# Substitutions in a helical minibinder against a ubiquitin-like domain-containing protein

The starting design was a 91-residue minibinder that laid three helices against a ubiquitin-like domain-containing protein from Amygdaloideae. All structures and binding outcomes described here were computed, and none came from an assay.

Target sequence, possibly one domain of the protein: MVLIIITGGQVTPEIETPHSATILDVKRGIEERLNVEVKRQTLWLDEIMLQDEDRVGNYFPQRYGVLRLSVTPWPGDPKCIIWVRNKNEHLGFVRIRETVMVADLRSKIERRWGILSGVTMFHLDTEMIDDRPLSAYYITDNSVVEIKIEIETR

Starting binder: SRAFAKRISTEMLEAMYAFLREQLAEIQARARRLGRTSAHQQDVMNFIREFAGFVARQLRLKAEGREPELTPLEERQLERLEEEVDEERAE

A model of the two together, with the target as the first chain:
């Protein structure tokens, strides 16, 4: 088994896979974890673009490895459906481009649900920072954003 | 407003239903391709099914000439869905 750390974004998932697995198998694991389609994924070892048919054991004979993920943008930069959840309660969804800033998503959510105190937003248990695009957190169509409504502590 | 529930068109309800069905199918196809669904995605699919069923009921009521009976939450959810559909049509 090889533990592969996926870098290149603000979320760094880990994929555990057999040495006999292919790079395509790793990409399928990434889609399961990040909801980023296999066809949009490119995996890099340093400057080497890995091919889908390559074996993990050919690049990582040891028990761990690091790969960089780059994600090909959707042509035309369409609006994505982002599902919004607060604990066990689904609030609904918003439609927004994956290329806008986290601040834009925060403002839209606060406006749509009338939240005056502010929200903290999470994707895959990672807090989202306002000055990054949504795509840096691997947010794409049908991603789920967890929110926590801020409580005034002054 | 209560006037919103009475004025929402059959065309808009049909667009809403089609949109929700498309999103459900997309999530289901990804889950089938991967062989499993995350807990968050399962919760989203359940919500979509309930919301689509609710929209379909509104379509049936309008076809029968009956006025819809909406809770305040259902009314807000329809208003938000209308906003997103209107934004899509304006593009």
């Amino acid at each position: 088994m090889v533990l592969i750390i996926i870098t290149g974004g603000q979320v760094t998932p880990e994929i555990e896979t057999p040495h006999s697995a292919t790079i395509l198998d790793v990409k399928r694991g990434i889609e399961e974890r990040l909801n980023v389609e296999v066809k949009r994924q490119t995996l890099w070892l340093d400057e080497i673009m890995l091919q889908d048919e390559d074996r993990v054991g050919n690049y990582f004979p040891q028990r761990y490895g690091v790969l960089r993920l780059s994600v090909t943008p959707w042509p035309g930069d369409p609006k994505c459906i982002i599902w919004v959840r607060n604990k066990n309660e689904h609030l609904g969804f918003v439609r927004i481009r994956e290329t806008v800033m986290v601040a834009d998503l925060r403002s839209k959510i606060e406006r749509r649900w009338g939240i005056l105190s502010g929200v903290t937003m999470f994707h895959l248990d990672t807090e989202m920072i306002d000055d990054r695009p949504l795509s840096a957190y691997y947010i794409t169509d049908n991603s789920v954003v967890e929110i926590k409504i801020e409580i005034e502590t002054r | 407003s209560r006037a919103f529930a009475k004025r929402i068109s059959t065309e808009m309800l049909e667009a809403m239903y089609a949109f929700l069905r498309e999103q459900l199918a997309e999530i289901q196809a990804r889950a089938r391709r991967l062989g499993r669904t995350s807990a968050h995605q399962q919760d989203v699919m359940n919500f979509i099914r309930e919301f689509a069923g609710f929209v379909a009921r509104q379509l049936r009521l309008k076809a029968e000439g009956r006025e819809p009976e909406l809770t305040p939450l259902e009314e807000r959810q329809l208003e938000r869905l209308e906003e997103e559909v209107d934004e899509e049509r304006a593009e």

The binder's first helix ran from target Phe93 and Ile81, past Asn142, to the helix bearing Glu31 and Glu32. Its second helix covered target Trp83 on the strands. The third presented glutamates to a basic patch formed by target Arg95, Lys108 and Arg112. Each variant was made from, and compared with, the best design at that point, the parent sequence.

## Ile27→Thr

Binder Ile27, in the first helix, rested against target Asn142. With threonine there, predicted binding was reduced. The variant could not be placed reliably on the target, but the shorter side chain may have reached Asn142 less well.

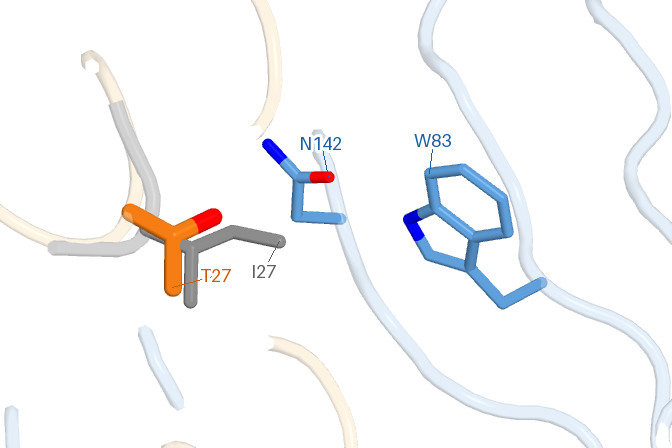
Ile27→Thr near target Trp83 and Asn142, with the old side chain gray, the new one orange and target residues blue. Here and below, any dashes link polar atoms that lie close in one sampled model; a bond that most other predictions lack is treated as absent in the text.

## Gln23→Tyr and Arg36→Asn

Binder Gln23 touched target Ile81, while Arg36, in the loop after the first helix, formed a salt bridge with target Glu32. The double variant was predicted to bind far more weakly, and its position was uncertain. Crowding by tyrosine or loss of the charge pair could have been responsible.

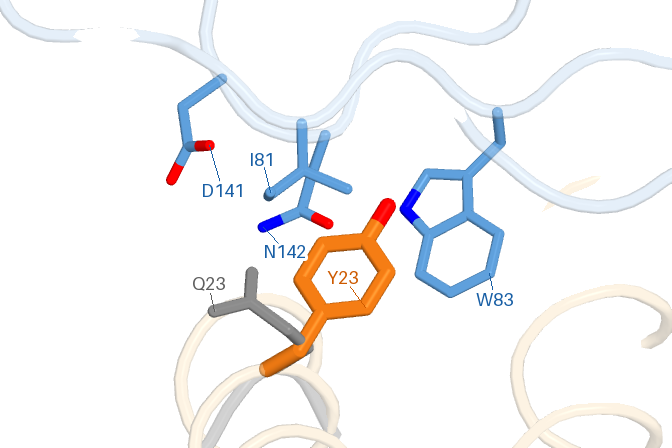
Gln23→Tyr superimposed on the parent pose, with target Ile81, Trp83, Asp141 and Asn142.

## Glu84→Leu

Binder Glu84, in the third helix, lay against target Phe93, Val94 and Arg95, hydrogen-bonded to the Arg95 backbone, and paired with Lys108 and Arg112. The predicted effect of leucine was strongly negative. No dependable arrangement emerged, plausibly because a hydrocarbon side chain could not satisfy these polar partners.

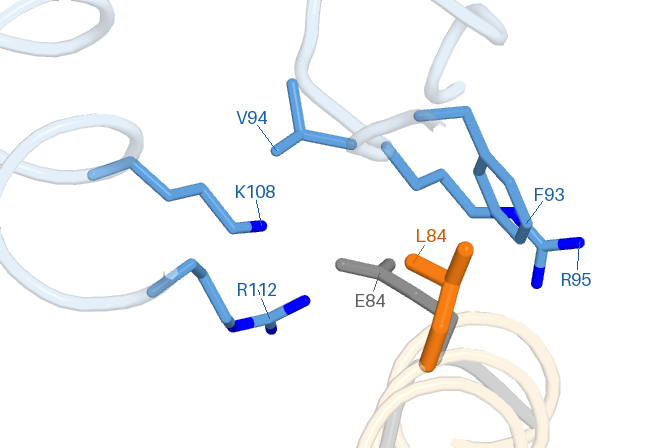
Glu84→Leu superimposed on the parent pose, with target Phe93, Val94, Arg95, Lys108 and Arg112.

## Arg33→Lys

Binder Arg33, late in the first helix, had no consistent partner. Lysine left predicted binding essentially unchanged. It sat near the like-charged target Lys39, but the swap preserved the charge and apparently gave up little.

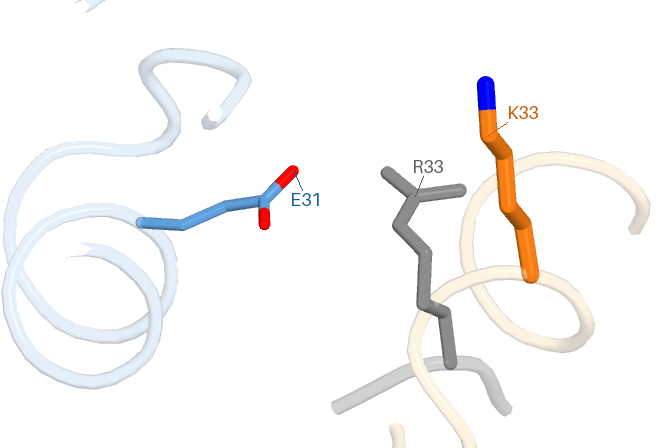
Arg33→Lys beside target Glu31.

## Arg80→Ala

In the third helix, binder Arg80 leaned on target Trp113 and hydrogen-bonded to the backbone of target Arg112. Predicted binding improved with alanine, which was carried forward.

Ala80 still touched the tryptophan. Binder Leu73 now met target Glu89, and binder Gln77 bonded to the backbone of target His90, although some contacts elsewhere lapsed. A smaller side chain may have let this helix settle against the strands.

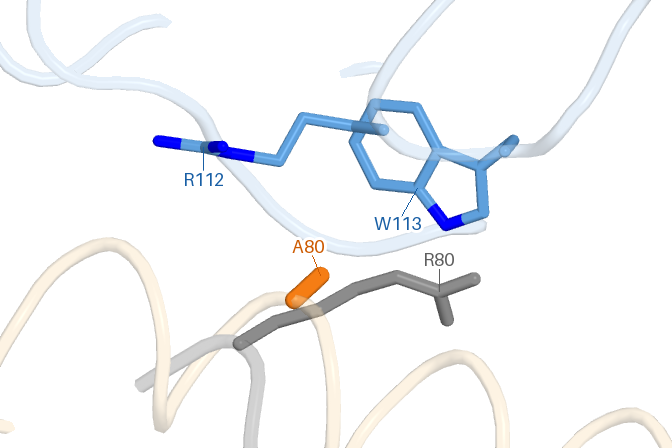
Arg80→Ala with target Arg112 and Trp113.

## Arg36→His

This substitution replaced the binder's loop arginine that paired with target Glu32. Predicted binding stayed about level, and arginine was retained. Histidine remained against the glutamate and hydrogen-bonded to it, which probably compensated for the salt bridge.

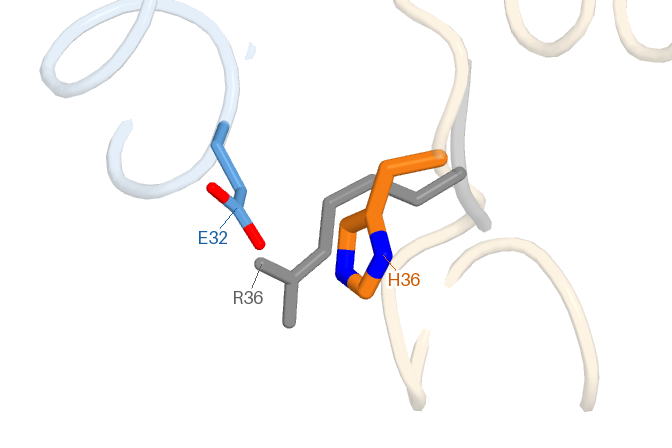
Arg36→His beside target Glu32.

## Arg76→Ile and Glu87→Ala

On the third helix, binder Arg76 touched target Trp113, and binder Glu87 paired with target Lys108 and Arg112. Together the substitutions had little predicted effect and were not kept.

Isoleucine preserved the tryptophan contact, whereas alanine found no regular partner. Binder Glu84 gained a salt bridge to target Arg95, perhaps offsetting the loss.

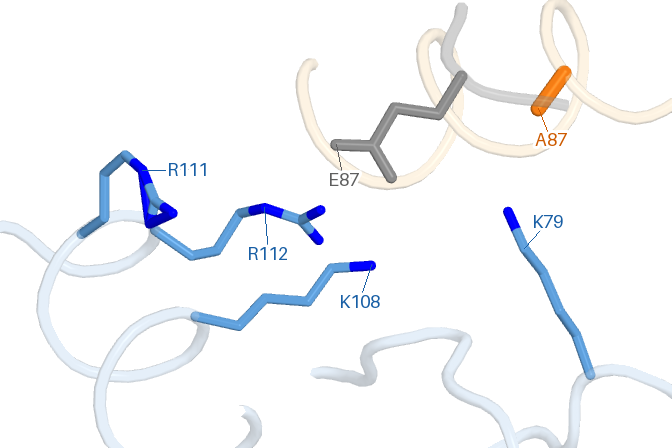
Glu87→Ala with target Lys79, Lys108, Arg111 and Arg112.

## His40→Asn and Glu88→Leu

Binder His40, early in the second helix, contacted target Val144, and binder Glu88, in the third, lay along target Arg95. This variant was predicted to bind more tightly and became the parent sequence.

Asn40 hydrogen-bonded to target Arg85, Leu88 stayed against Arg95, and binder Arg33 picked up a salt bridge to target Glu31. Glu88 had already lost its own salt bridge when Ala80 came in, so its charge may have been dispensable. Neither substitution was tested alone.

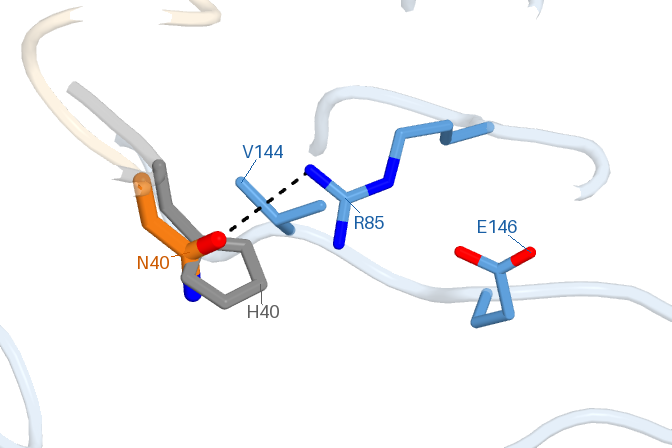
His40→Asn with target Arg85, Val144 and Glu146.

## Gln41→Asn

Binder Gln41, in the second helix, only grazed target Asn35. Shortening it had a positive predicted effect, and the substitution was kept. Asn41 hydrogen-bonded to Asn35, suggesting that one fewer methylene put the amide in a better position.

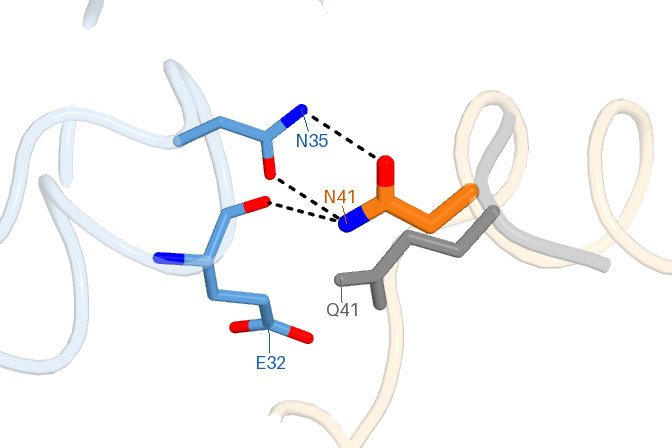
Gln41→Asn with target Glu32 and Asn35.

## Asp43→Glu

Further along that helix, binder Asp43 formed a salt bridge with target Arg85. Predicted binding was much the same with glutamate, so aspartate stayed.

The longer side chain kept the bridge, reached target Val144 and hydrogen-bonded to target His90. However, binder Asn40 lost its bond to Arg85, and the gains and losses may have cancelled.

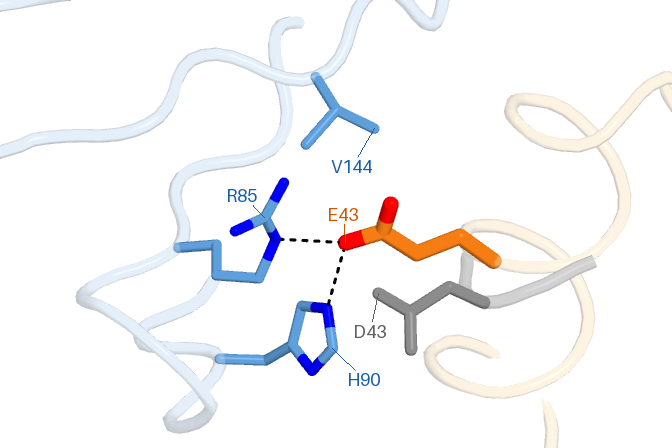
Asp43→Glu with target Arg85, His90 and Val144.

## Leu81→Met

Binder Leu81, in the third helix, sat against target Phe93. Methionine made no appreciable difference to predicted binding and was not adopted. It covered the same ring, which seemed to accept either hydrophobic side chain.

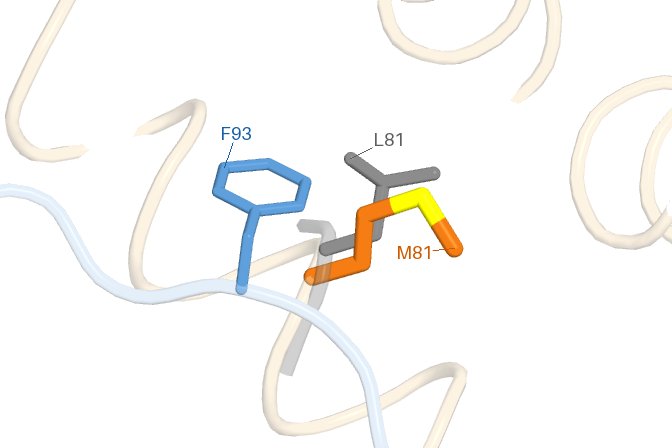
Leu81→Met beside target Phe93.

## Ile27→Asn and Leu88→Lys

Binder Ile27 still rested on target Asn142, and binder Leu88 on target Arg95. Replacing both improved predicted binding, and the pair entered the parent sequence.

Asn27 hydrogen-bonded to Asn142, Lys88 lay along Arg95 despite their like charges, and binder Glu91 regained its packing against target Lys79. An amide may suit Asn142 in a way that threonine's shorter reach did not, but its contribution could not be separated from the lysine's.

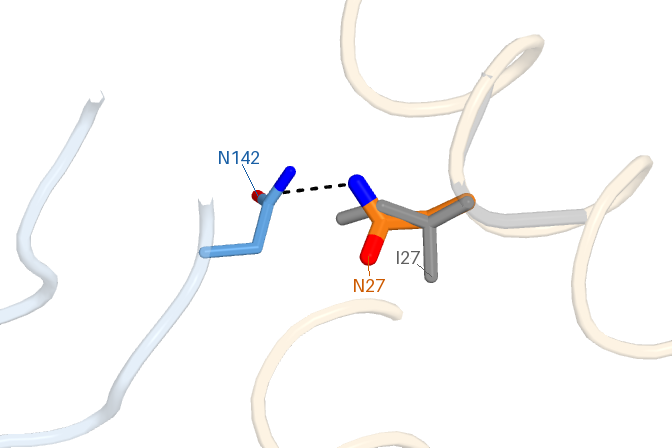
Ile27→Asn beside target Asn142.

## Phe19→Val and Arg76→Asp

Binder Phe19, in the first helix, spanned target Ile81 and Phe93. Binder Arg76 by now contacted target Trp113 and Arg112, bonding to the latter's backbone. Predicted binding was roughly unchanged, and the parent sequence stood.

Valine reached only Phe93, and aspartate scarcely brushed Trp113. Binder Gln23 gained a hydrogen bond to target Asn142, but the contacts did not readily explain why the losses cost so little.

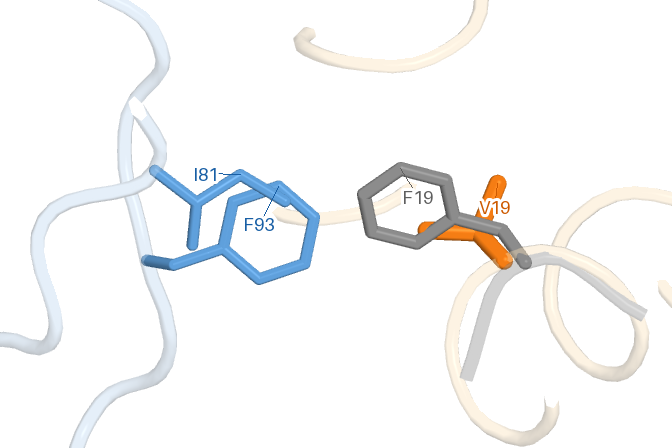
Phe19→Val with target Ile81 and Phe93.

## Asn27→Gln and Ala80→Glu

Binder Asn27 hydrogen-bonded to target Asn142, while binder Ala80 nestled against target Arg112 and Trp113. Lengthening both sharply reduced predicted binding.

The local contacts survived, and Glu80 even added a hydrogen bond to Trp113. However, binder Leu73 and Gln77 lost the strand contacts that had appeared with alanine. That fitted the idea that bulk at position 80 holds the helix away, although Gln27 may also have contributed.

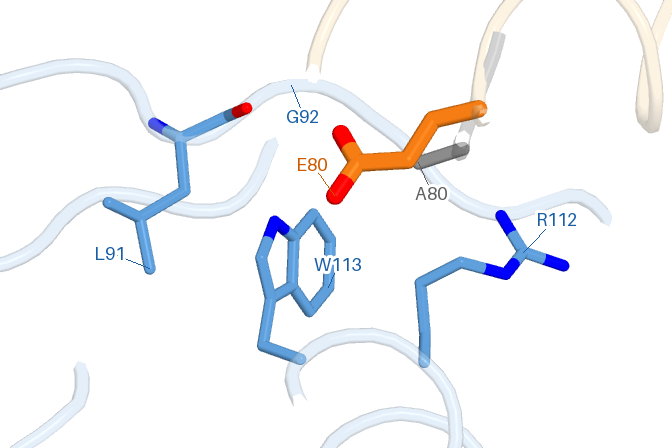
Ala80→Glu with target Leu91, Gly92, Arg112 and Trp113.

## Glu84→Gln

Binder Glu84 still lay across target Phe93, Val94 and Arg95 and paired with target Lys108 and Arg112. The glutamine variant was predicted to bind more weakly and was dropped.

Gln84 touched Phe93 and hydrogen-bonded to Arg95, but the salt bridges were gone. Since the shape was nearly the same, the charge probably mattered, consistent with the leucine result.

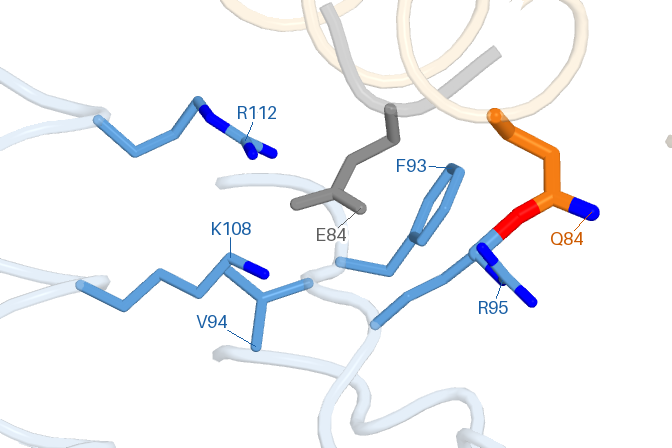
Glu84→Gln with target Phe93, Val94, Arg95, Lys108 and Arg112.

## The resulting design

The best design carried Ile27→Asn, His40→Asn, Gln41→Asn, Arg80→Ala and Glu88→Lys, the last by way of leucine. It was predicted to bind far more tightly than the starting design, with a confidently modelled interface.

Final binder: SRAFAKRISTEMLEAMYAFLREQLAENQARARRLGRTSANNQDVMNFIREFAGFVARQLRLKAEGREPELTPLEERQLEALEEEVDEKRAE

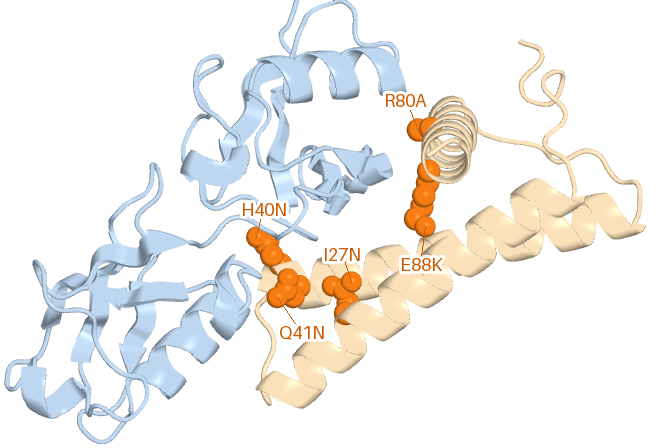
The final complex, with the target pale blue, the binder pale orange and side chains that differ from the start as orange spheres.

## What this target wants from a binder

The predictions favored glutamate at binder position 84, facing target Lys108 and Arg112, and a small residue at 80, against target Trp113. They also favored asparagine at binder positions 41, 40 and 27, hydrogen-bonding to target Asn35, Arg85 and Asn142 respectively, though only Asn41 was tested alone.

Binder Val44, Phe47 and Ile48 provided hydrophobic cover for target Trp83 but were never varied. Leucine or methionine at binder position 81 served against target Phe93, and positions 33, 36 and 43 tolerated related side chains.

The predictions argued against neutralizing binder position 84, placing threonine at 27, combining Tyr23 with Asn36 and, probably, putting a long side chain at 80.